Mutating a minibinder against a sigma-70 domain protein

The target is a bacterial protein containing an RNA polymerase sigma-70 region 2 domain. Its site is mostly helical, with hydrophobic patches among many basic side chains. The binder has 63 residues, forming three helices with an acidic loop after the first. All structures and effects here come from computation, not experiment.

Target sequence: MPHSPSDLTLIEKLQERKDEDSLLQLIERHSGIYHSMVNHFMSHPQNALDKDQMVNEKDATIYSAAMNYDPNRKTKFSTHLANQTKWKCLNLLNKNKRMKQFFIDEDENHFEPSCESFIADLTRGEVLSVFKTCLKKEKDERVKKIVDVRYGRADNKLTPWRVISEELKMSIQGCINIHNRFIEKVKRHIKNV

Starting binder: MDSPYFLFFILFSLVFVDDDDDDDDDDDDEAEFFDEFANDIAEHLSEDELYEGMDILIEYLLR

A model of the two together, with the target as the first chain:
């Protein structure tokens, strides 16, 4: 087995000297993960143009991730790249929803300081209030049971649909449909406010 | 009173659940994908970053 240099070694050479061999090795190592992420997020035929854009931007995405990676962080580069790729796919998939690029923990270039957080605090409270009001008014008791199980975990995770299905003795698709219908109702109420 | 993760996941659902369409095949696959993605994001973000993410999601929702 050949002794290949670590990701950290390649990244340091790339950051310090812009060493092209180091970049080519990083690209070769991580193209599989990048393509896997892109294929996972963009498999639907309606996303074909966005998928092509992500494929064309592979080398630039890996380069940017390597250049903004902090070698002193606990996160492995592969995790860092996966997260940046996920956010990039998300931004492209939500172009019709006009989603802005989410910030990434490792790089100040992905957000700007602003007063927007104060406005959002007020809006956060309104969203939560509408959600709770809609839930209280919901006549189908299955909605409340599903919401309680899905969002009520103390460990700060969404409960998988399979677990909800087993706990409530309902079909997986039934749980999803009831939940999604309720979410659309809440969304409509928020937009009418 | 509620955890910021509670509101984050609600906002994530409000933005990404788009089922005016049919309750067809993509609900199964996309729901599992969204679950994995939402949980992965929540694990990776600090609380401050979570609030910034919520602000971005709210901007998308309110357009």
């Amino acid at each position: 087995m050949p002794h290949s240099p670590s990701d950290l070694t390649l990244i340091e050479k790339l950051q310090e000297r812009k060493d092209e061999d180091s970049l080519l090795q990083l690209i070769e190592r991580h193209s599989g993960i990048y393509h896997s992420m892109v294929n996972h997020f963009m498999s639907h035929p309606q996303n074909a143009l966005d998928k092509d854009q992500m494929v064309n931007e592979k080398d630039a995405t890996i380069y940017s991730a390597a250049m903004n990676y902090d070698p002193n962080r606990k996160t492995k580069f592969s995790t860092h790249l996966a997260n940046q790729t996920k956010w990039k796919c998300l931004n492209l998939l939500n172009k019709n929803k006009r989603m802005k690029q989410f910030f990434i923990d490792e790089d100040e270039n992905h957000f700007e300081p602003s007063c927007e957080s104060f406005i959002a605090d007020l809006t956060r409270g309104e969203v939560l209030s509408v959600f709770k009001t809609c839930l209280k008014k919901e006549k189908d008791e299955r909605v409340k049971k599903i919401v309680d199980v899905r969002y009520g975990r103390a460990d700060n995770k969404l409960t998988p649909w399979r677990v909800i299905s087993e706990e409530l003795k309902m079909s997986i698709q039934g749980c999803i449909n009831i939940h999604n219908r309720f979410i659309e109702k809440v969304k409509r109420h928020i937009k009418n406010v | 009173m509620d955890s910021p993760y509670f509101l984050f996941f609600i906002l994530f659902s409000l933005v990404f659940v788009d089922d005016d369409d049919d309750d067809d095949d993509d609900d199964d696959d996309e729901a599992e994908f969204f679950d994995e993605f939402a949980n992965d994001i929540a694990e990776h973000l600090s609380e401050d970053e979570l609030y910034e993410g919520m602000d971005i999601l709210i901007e998308y929702l309110l357009r």

Each design adds mutations to the baseline, the best binder so far, beginning with this one.

1. What would you expect E36I/E49R/L57N to do to binding? Probably weaken it. Position 36 in helix 2 loses a faint touch on target H40, and position 49 in helix 3 has no steady partner either way. Nearby N57 only grazes target K86 and L90. The binder shifts and its F16 leaves target L90, but these small changes do not clearly explain the decline.

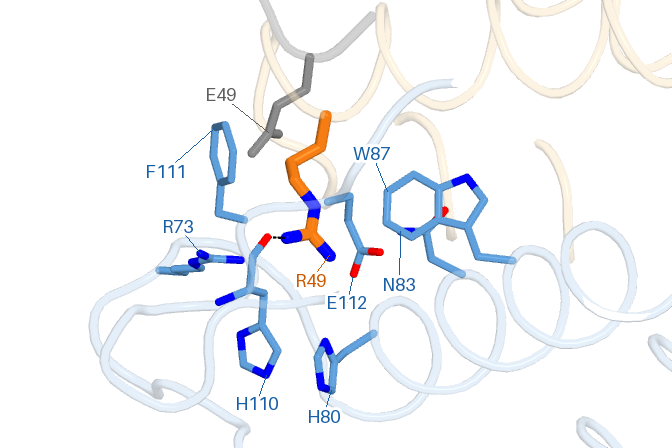
E49R near target R73, H80 and W87, with old side chains gray, new ones orange and target residues blue. Only one of the repeated predictions is pictured each time, with dashes for its possible hydrogen bonds; the text follows the consensus of the predictions, so the two can differ.

2. What consequence does L11W/M54W/I56H have? Predicted binding becomes much weaker. W11 in helix 1 keeps target V127 and adds I119. In helix 3, however, W54 scarcely reaches target R124, H56 loses F102, and binder D55 loses its salt bridge to R124. The bulky tryptophans may displace the helices.

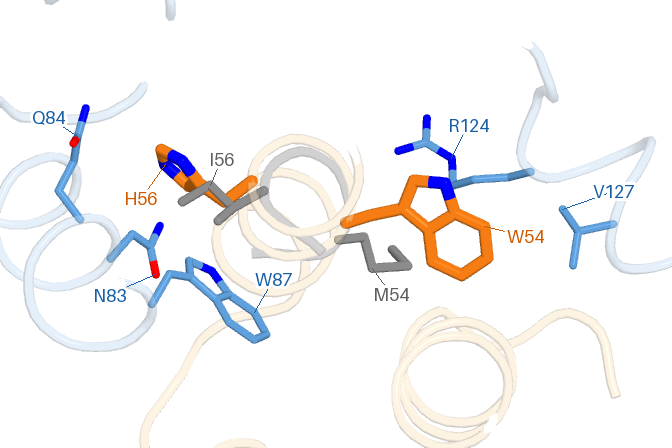
I56H and M54W with target W87, R124 and V127.

3. If we introduce F9M/L14F/D23L/N39D, should the binder improve? No, expect a decline. In helix 1, F9 lies against target Y151 and N156 through L158, whereas M9 retains only L158. In helix 2, D39 loses the asparagine's hydrogen bond to the target L158 backbone, having no side-chain donor. F14 adds target I183, and loop position 23 stays free. A looser hold around L158 is a plausible cause.

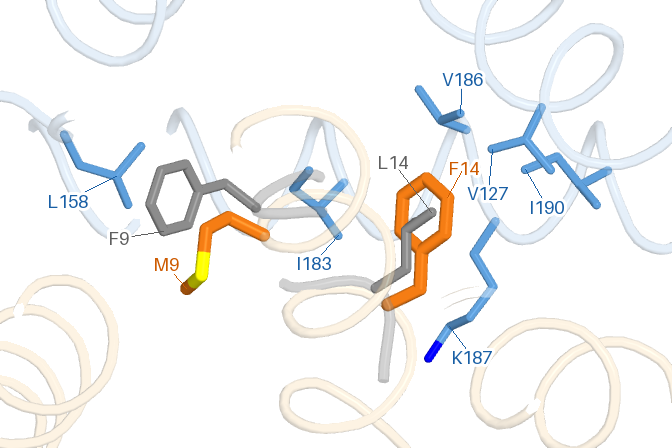
L14F and F9M with target L158, I183, V186 and I190.

4. Is binding better after E52S/I56E/Y60I? No, it is predicted to stay about the same. These helix 3 mutations give up contacts with target F111, F102 and M99, respectively, and I60 merely brushes N91, N94 and R98. The abandoned contacts appear dispensable.

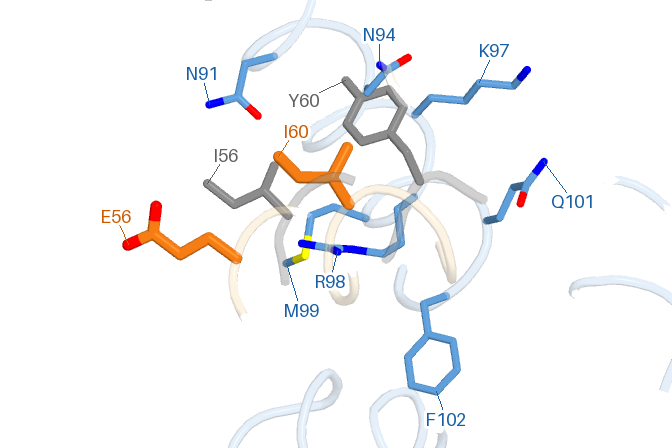
Y60I and I56E with target N94, R98, M99 and F102.

5. How would you expect S13D/D28A/Y60I/R63Q to affect binding? It should strengthen it. D13 in helix 1 keeps the serine's hydrogen bond to target Y151, adds one to H179 and forms a salt bridge with R150. A28 in helix 2 remains marginal, I60 moves to target L90, and terminal Q63 meets K97. A carboxylate suits the basic, hydrogen-bonding spot around R150, although its effect is not isolated. This design becomes the baseline.

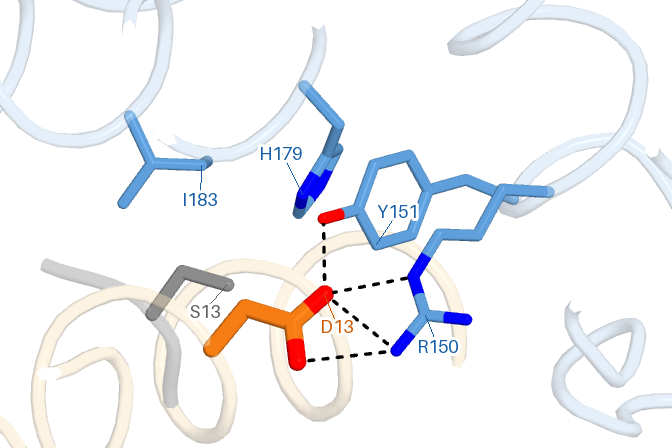
S13D with target R150, Y151, H179 and I183.

6. What follows from D2N/I10V/E52A? Modelled binding is essentially unchanged. Near the N terminus, neutral N2 loses the salt bridge to target K132, which seems to matter little. The smaller V10 in helix 1 still reaches target F131 and Y151, and position 52 has no steady partner before or after.

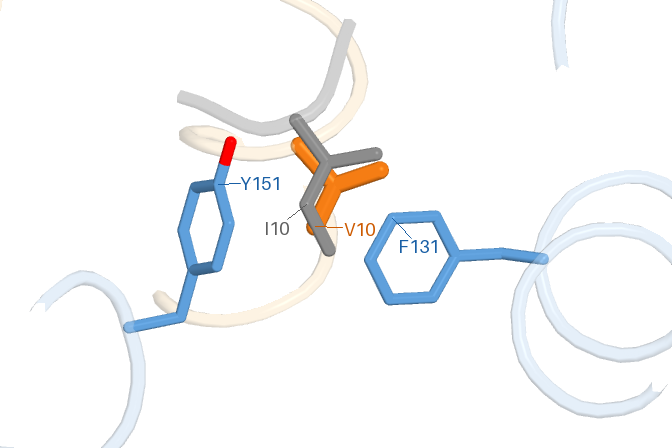
I10V with target F131 and Y151.

7. Should D23G/D40Q/E59R improve the binder? No, expect no meaningful change. Loop position 23 remains free, while Q40 in helix 2 trades target T79 for glancing contacts. R59 in helix 3 gains target R98, where like charges may cancel any benefit.

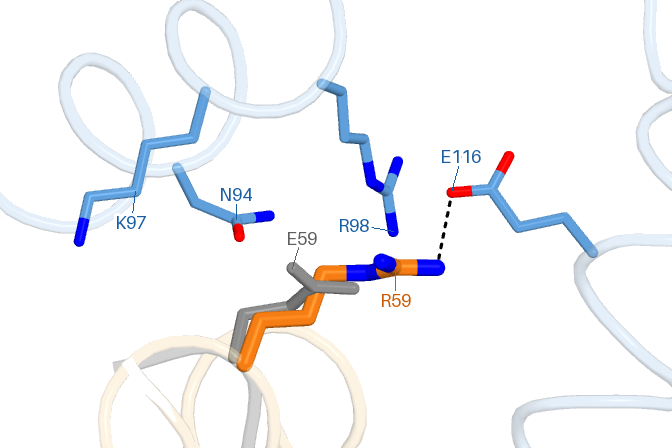
E59R with target N94, K97 and R98.

8. Is binding better after F9A/F34V/N39V/M54W? No, it is predicted to be far worse. Without a ring, A9 loses target Y151 and K157. In helix 2, V34 leaves target H40, and V39 cannot hydrogen-bond to the L158 backbone. W54 stays against target R124. As in design 3, positions 9 and 39 lose contacts together, suggesting that this target loop is an anchor.

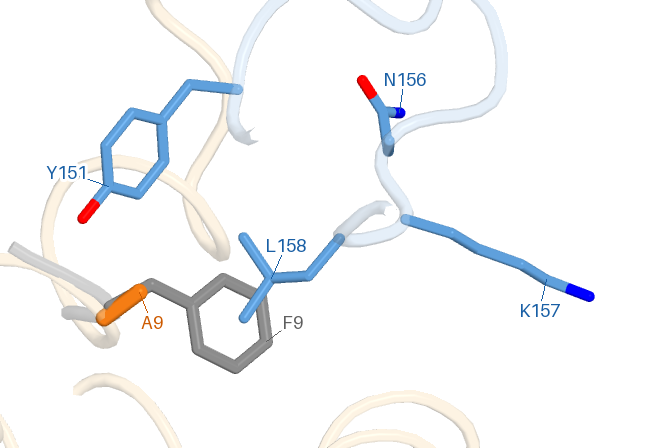
F9A with target Y151, N156, K157 and L158.

9. What would you expect of S3E/A28I/A31M? Probably stronger binding. In helix 2, the larger I28 and M31 rest against target I172 and I176, which the alanines only skim, so they plausibly bury more nonpolar surface. E3 in helix 1 reaches target L128, and binder M1 gains a backbone hydrogen bond with target R153. All three mutations enter the baseline.

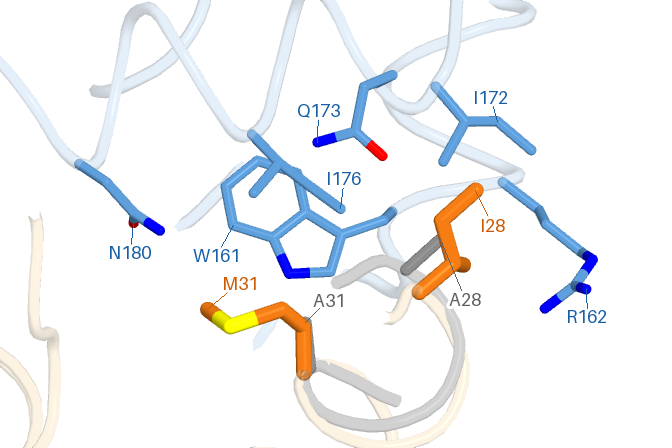
A28I and A31M with target W161, I172 and I176.

10. What consequence does F8Y/F9L/E49Y/Y51Q have? Computed binding becomes weaker. In helix 1, Y8 keeps target W87 and L9 keeps the phenylalanine's partners. In helix 3, Y49 swaps a salt bridge to target R73 for hydrogen bonds, and Q51 hydrogen-bonds to R124 instead of lying against it. Leucine may cover target Y151 less well than a ring, but no single cause stands out.

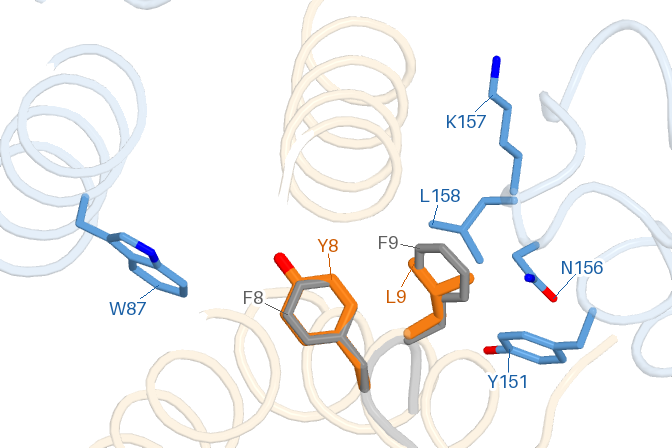
F9L and F8Y with target W87, Y151 and L158.

11. If we introduce F6Y/L7F/I10V, should the binder improve? No, expect much the same binding. Along helix 1, Y6 loses target L128 but keeps F131 and Y151, F7 retains R124, V127 and L128, and V10 touches F131 and Y151. This face remains largely hydrophobic, which may explain the tolerance.

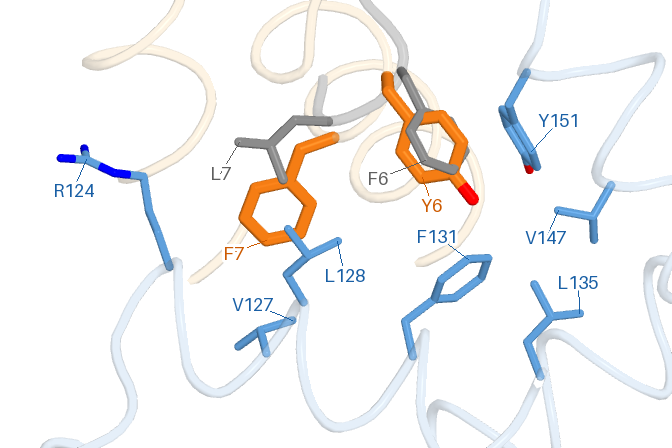
F6Y and L7F with target V127, L128, F131 and Y151.

12. Is binding better after I10T/D18E/D29Q/L57N? No, the prediction is far worse, and the binder cannot be placed reliably. In the baseline, I10 contacts target F131 and L57 contacts W87, while loop residue D18 meets K97 and D29 grazes R162. Polar replacements against those aromatic rings are likely culprits, though the new contacts are unknown.

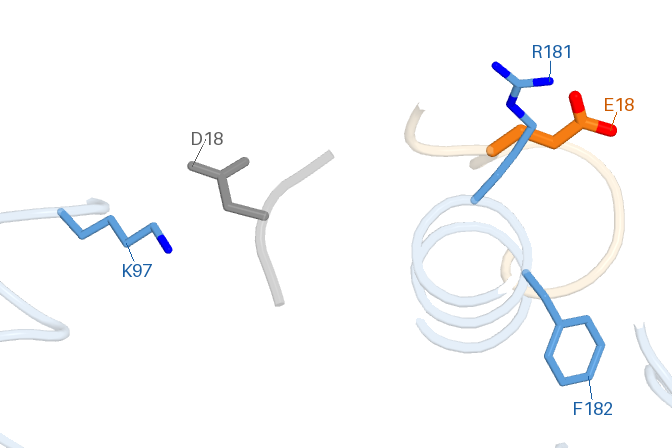
D18E, overlaid on the earlier pose, with target K97, R181 and F182.

13. What would you expect L11I/I28Y/E32D/F34Y to do to binding? Probably very little. I11 loosens its contact with target V127. In helix 2, Y28 keeps target I172 and adds R162, the shorter D32 loses W161 but preserves the R162 salt bridge, and Y34 leaves L90. Gains and losses may balance.

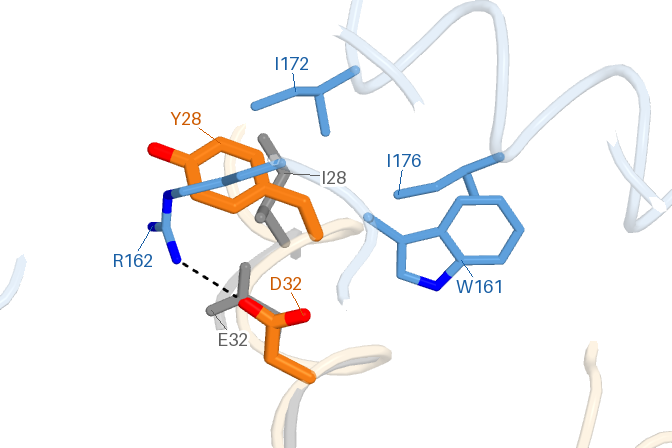
I28Y and E32D with target W161, R162 and I172.

14. What follows from F6H/L7Y/I41R/I56T? Predicted binding weakens. H6 gains hydrogen bonds to the target backbone but loses L128 and F131, while Y7 loses R124 and V127. R41 in helix 2 stays against target W87, and T56 gains hydrogen bonds to N94 and K97. The new polar contacts apparently fail to repay helix 1's lost hydrophobic packing.

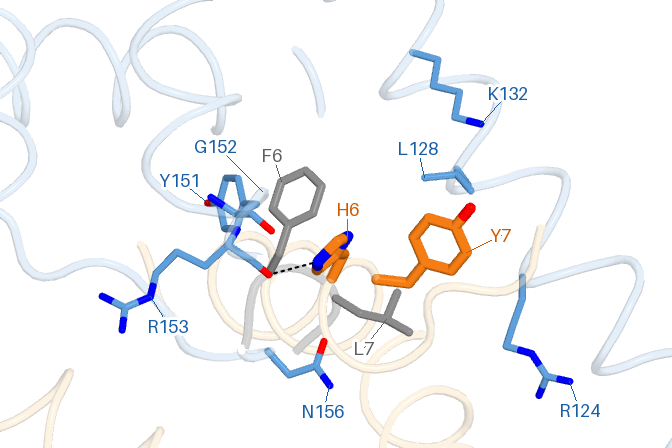
F6H and L7Y with target L128, Y151 and R153.

15. Should F34L/F37Q/S46N/E59Q improve the binder? No, expect little difference. In helix 2, L34 and Q37 both release target L90, and Q37 also leaves K86 while keeping F41. Positions 46 and 59 have no steady partners before or after. The two binder rings thus appear replaceable.

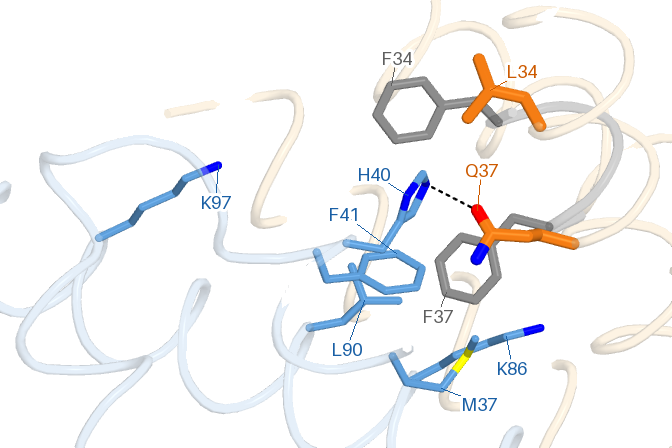
F37Q and F34L with target F41, K86 and L90.

16. Is binding better after D2S/E3R/F33I/Q63R? No, it is computed to be about equal. S2 keeps a backbone hydrogen bond to target N156, and R3 still touches L128, so charge seems unimportant here. I33 in helix 2 loses target F41, while terminal R63 finds H44 on the target.

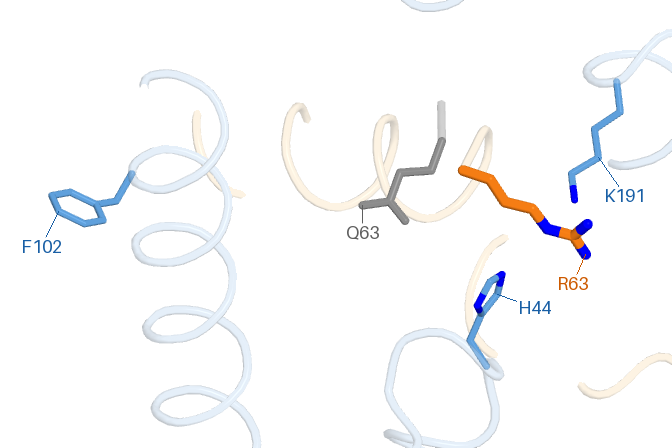
Q63R with target H44, F102 and K191.

17. How would you expect Y51I/E52Q/I60V/L61I to affect binding? Probably hardly at all. I51 draws back from target R124, Q52 loses a salt bridge to R73, and I61 loosens its hold on K187 and I190, while V60 gains L90. These helix 3 contacts look secondary.

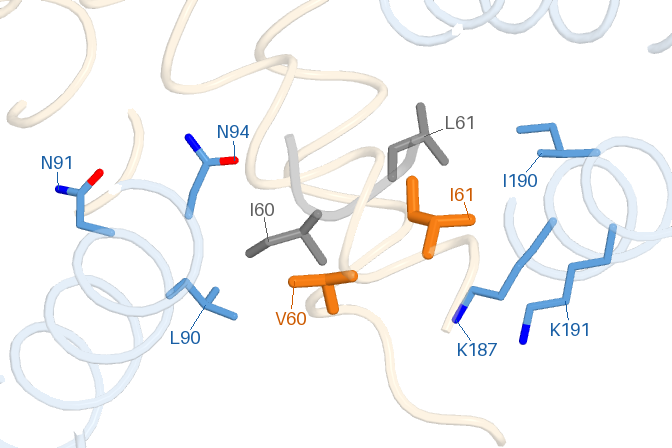
L61I and I60V with target L90, K187 and I190.

18. What consequence does F12W/L14M/V17A/D19H have? Next to none for predicted binding. At the end of helix 1, flexible M14 keeps the leucine's partners and adds target V127 and I183. This may offset W12 easing off target L90, and the loop's A17 and H19 withdrawing from N180.

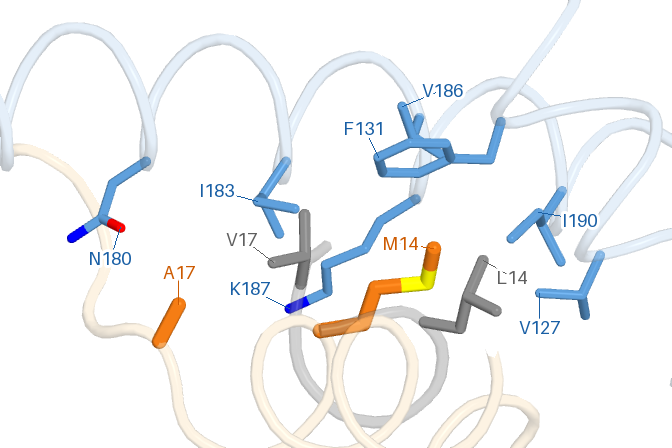
L14M and V17A with target V127, N180, I183 and I190.

The best overall is design 9, which carries S3E/S13D/D28I/A31M/Y60I/R63Q and is predicted to bind better than the start, with a confidently modelled interface.

Final binder: MDEPYFLFFILFDLVFVDDDDDDDDDDIDEMEFFDEFANDIAEHLSEDELYEGMDILIEILLQ

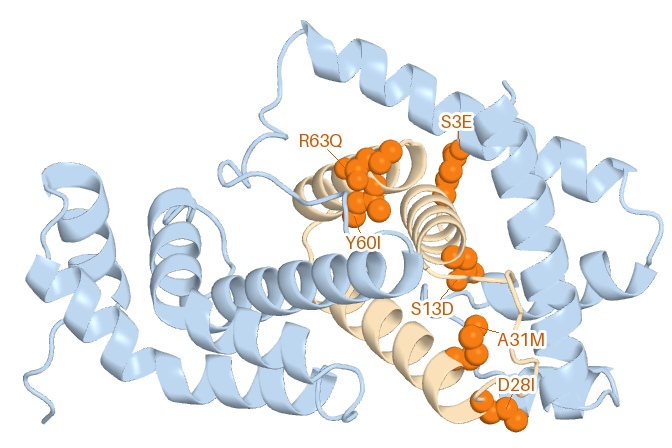
The final complex, with the target pale blue, the binder pale orange and mutated side chains as orange spheres.

The predictions favor a hydrophobic helix 1, with binder positions 6, 7, 10 and 14 covering target V127, L128, F131 and the patch around V186. They favor phenylalanine at 9 and asparagine at 39 against target K157 and L158, aspartate at 13 facing R150, and sizeable nonpolar side chains at 28 and 31 against I172 and I176. Binder L57 against target W87, and M54 and D55 against R124, also look worth keeping.

Avoid replacing F9 or N39, putting tryptophan at 54, or introducing H6, T10 or N57. Every design with one of these changes is predicted to bind worse, although each carries other mutations too. The termini and binder positions 23, 52 and 59 appear more forgiving.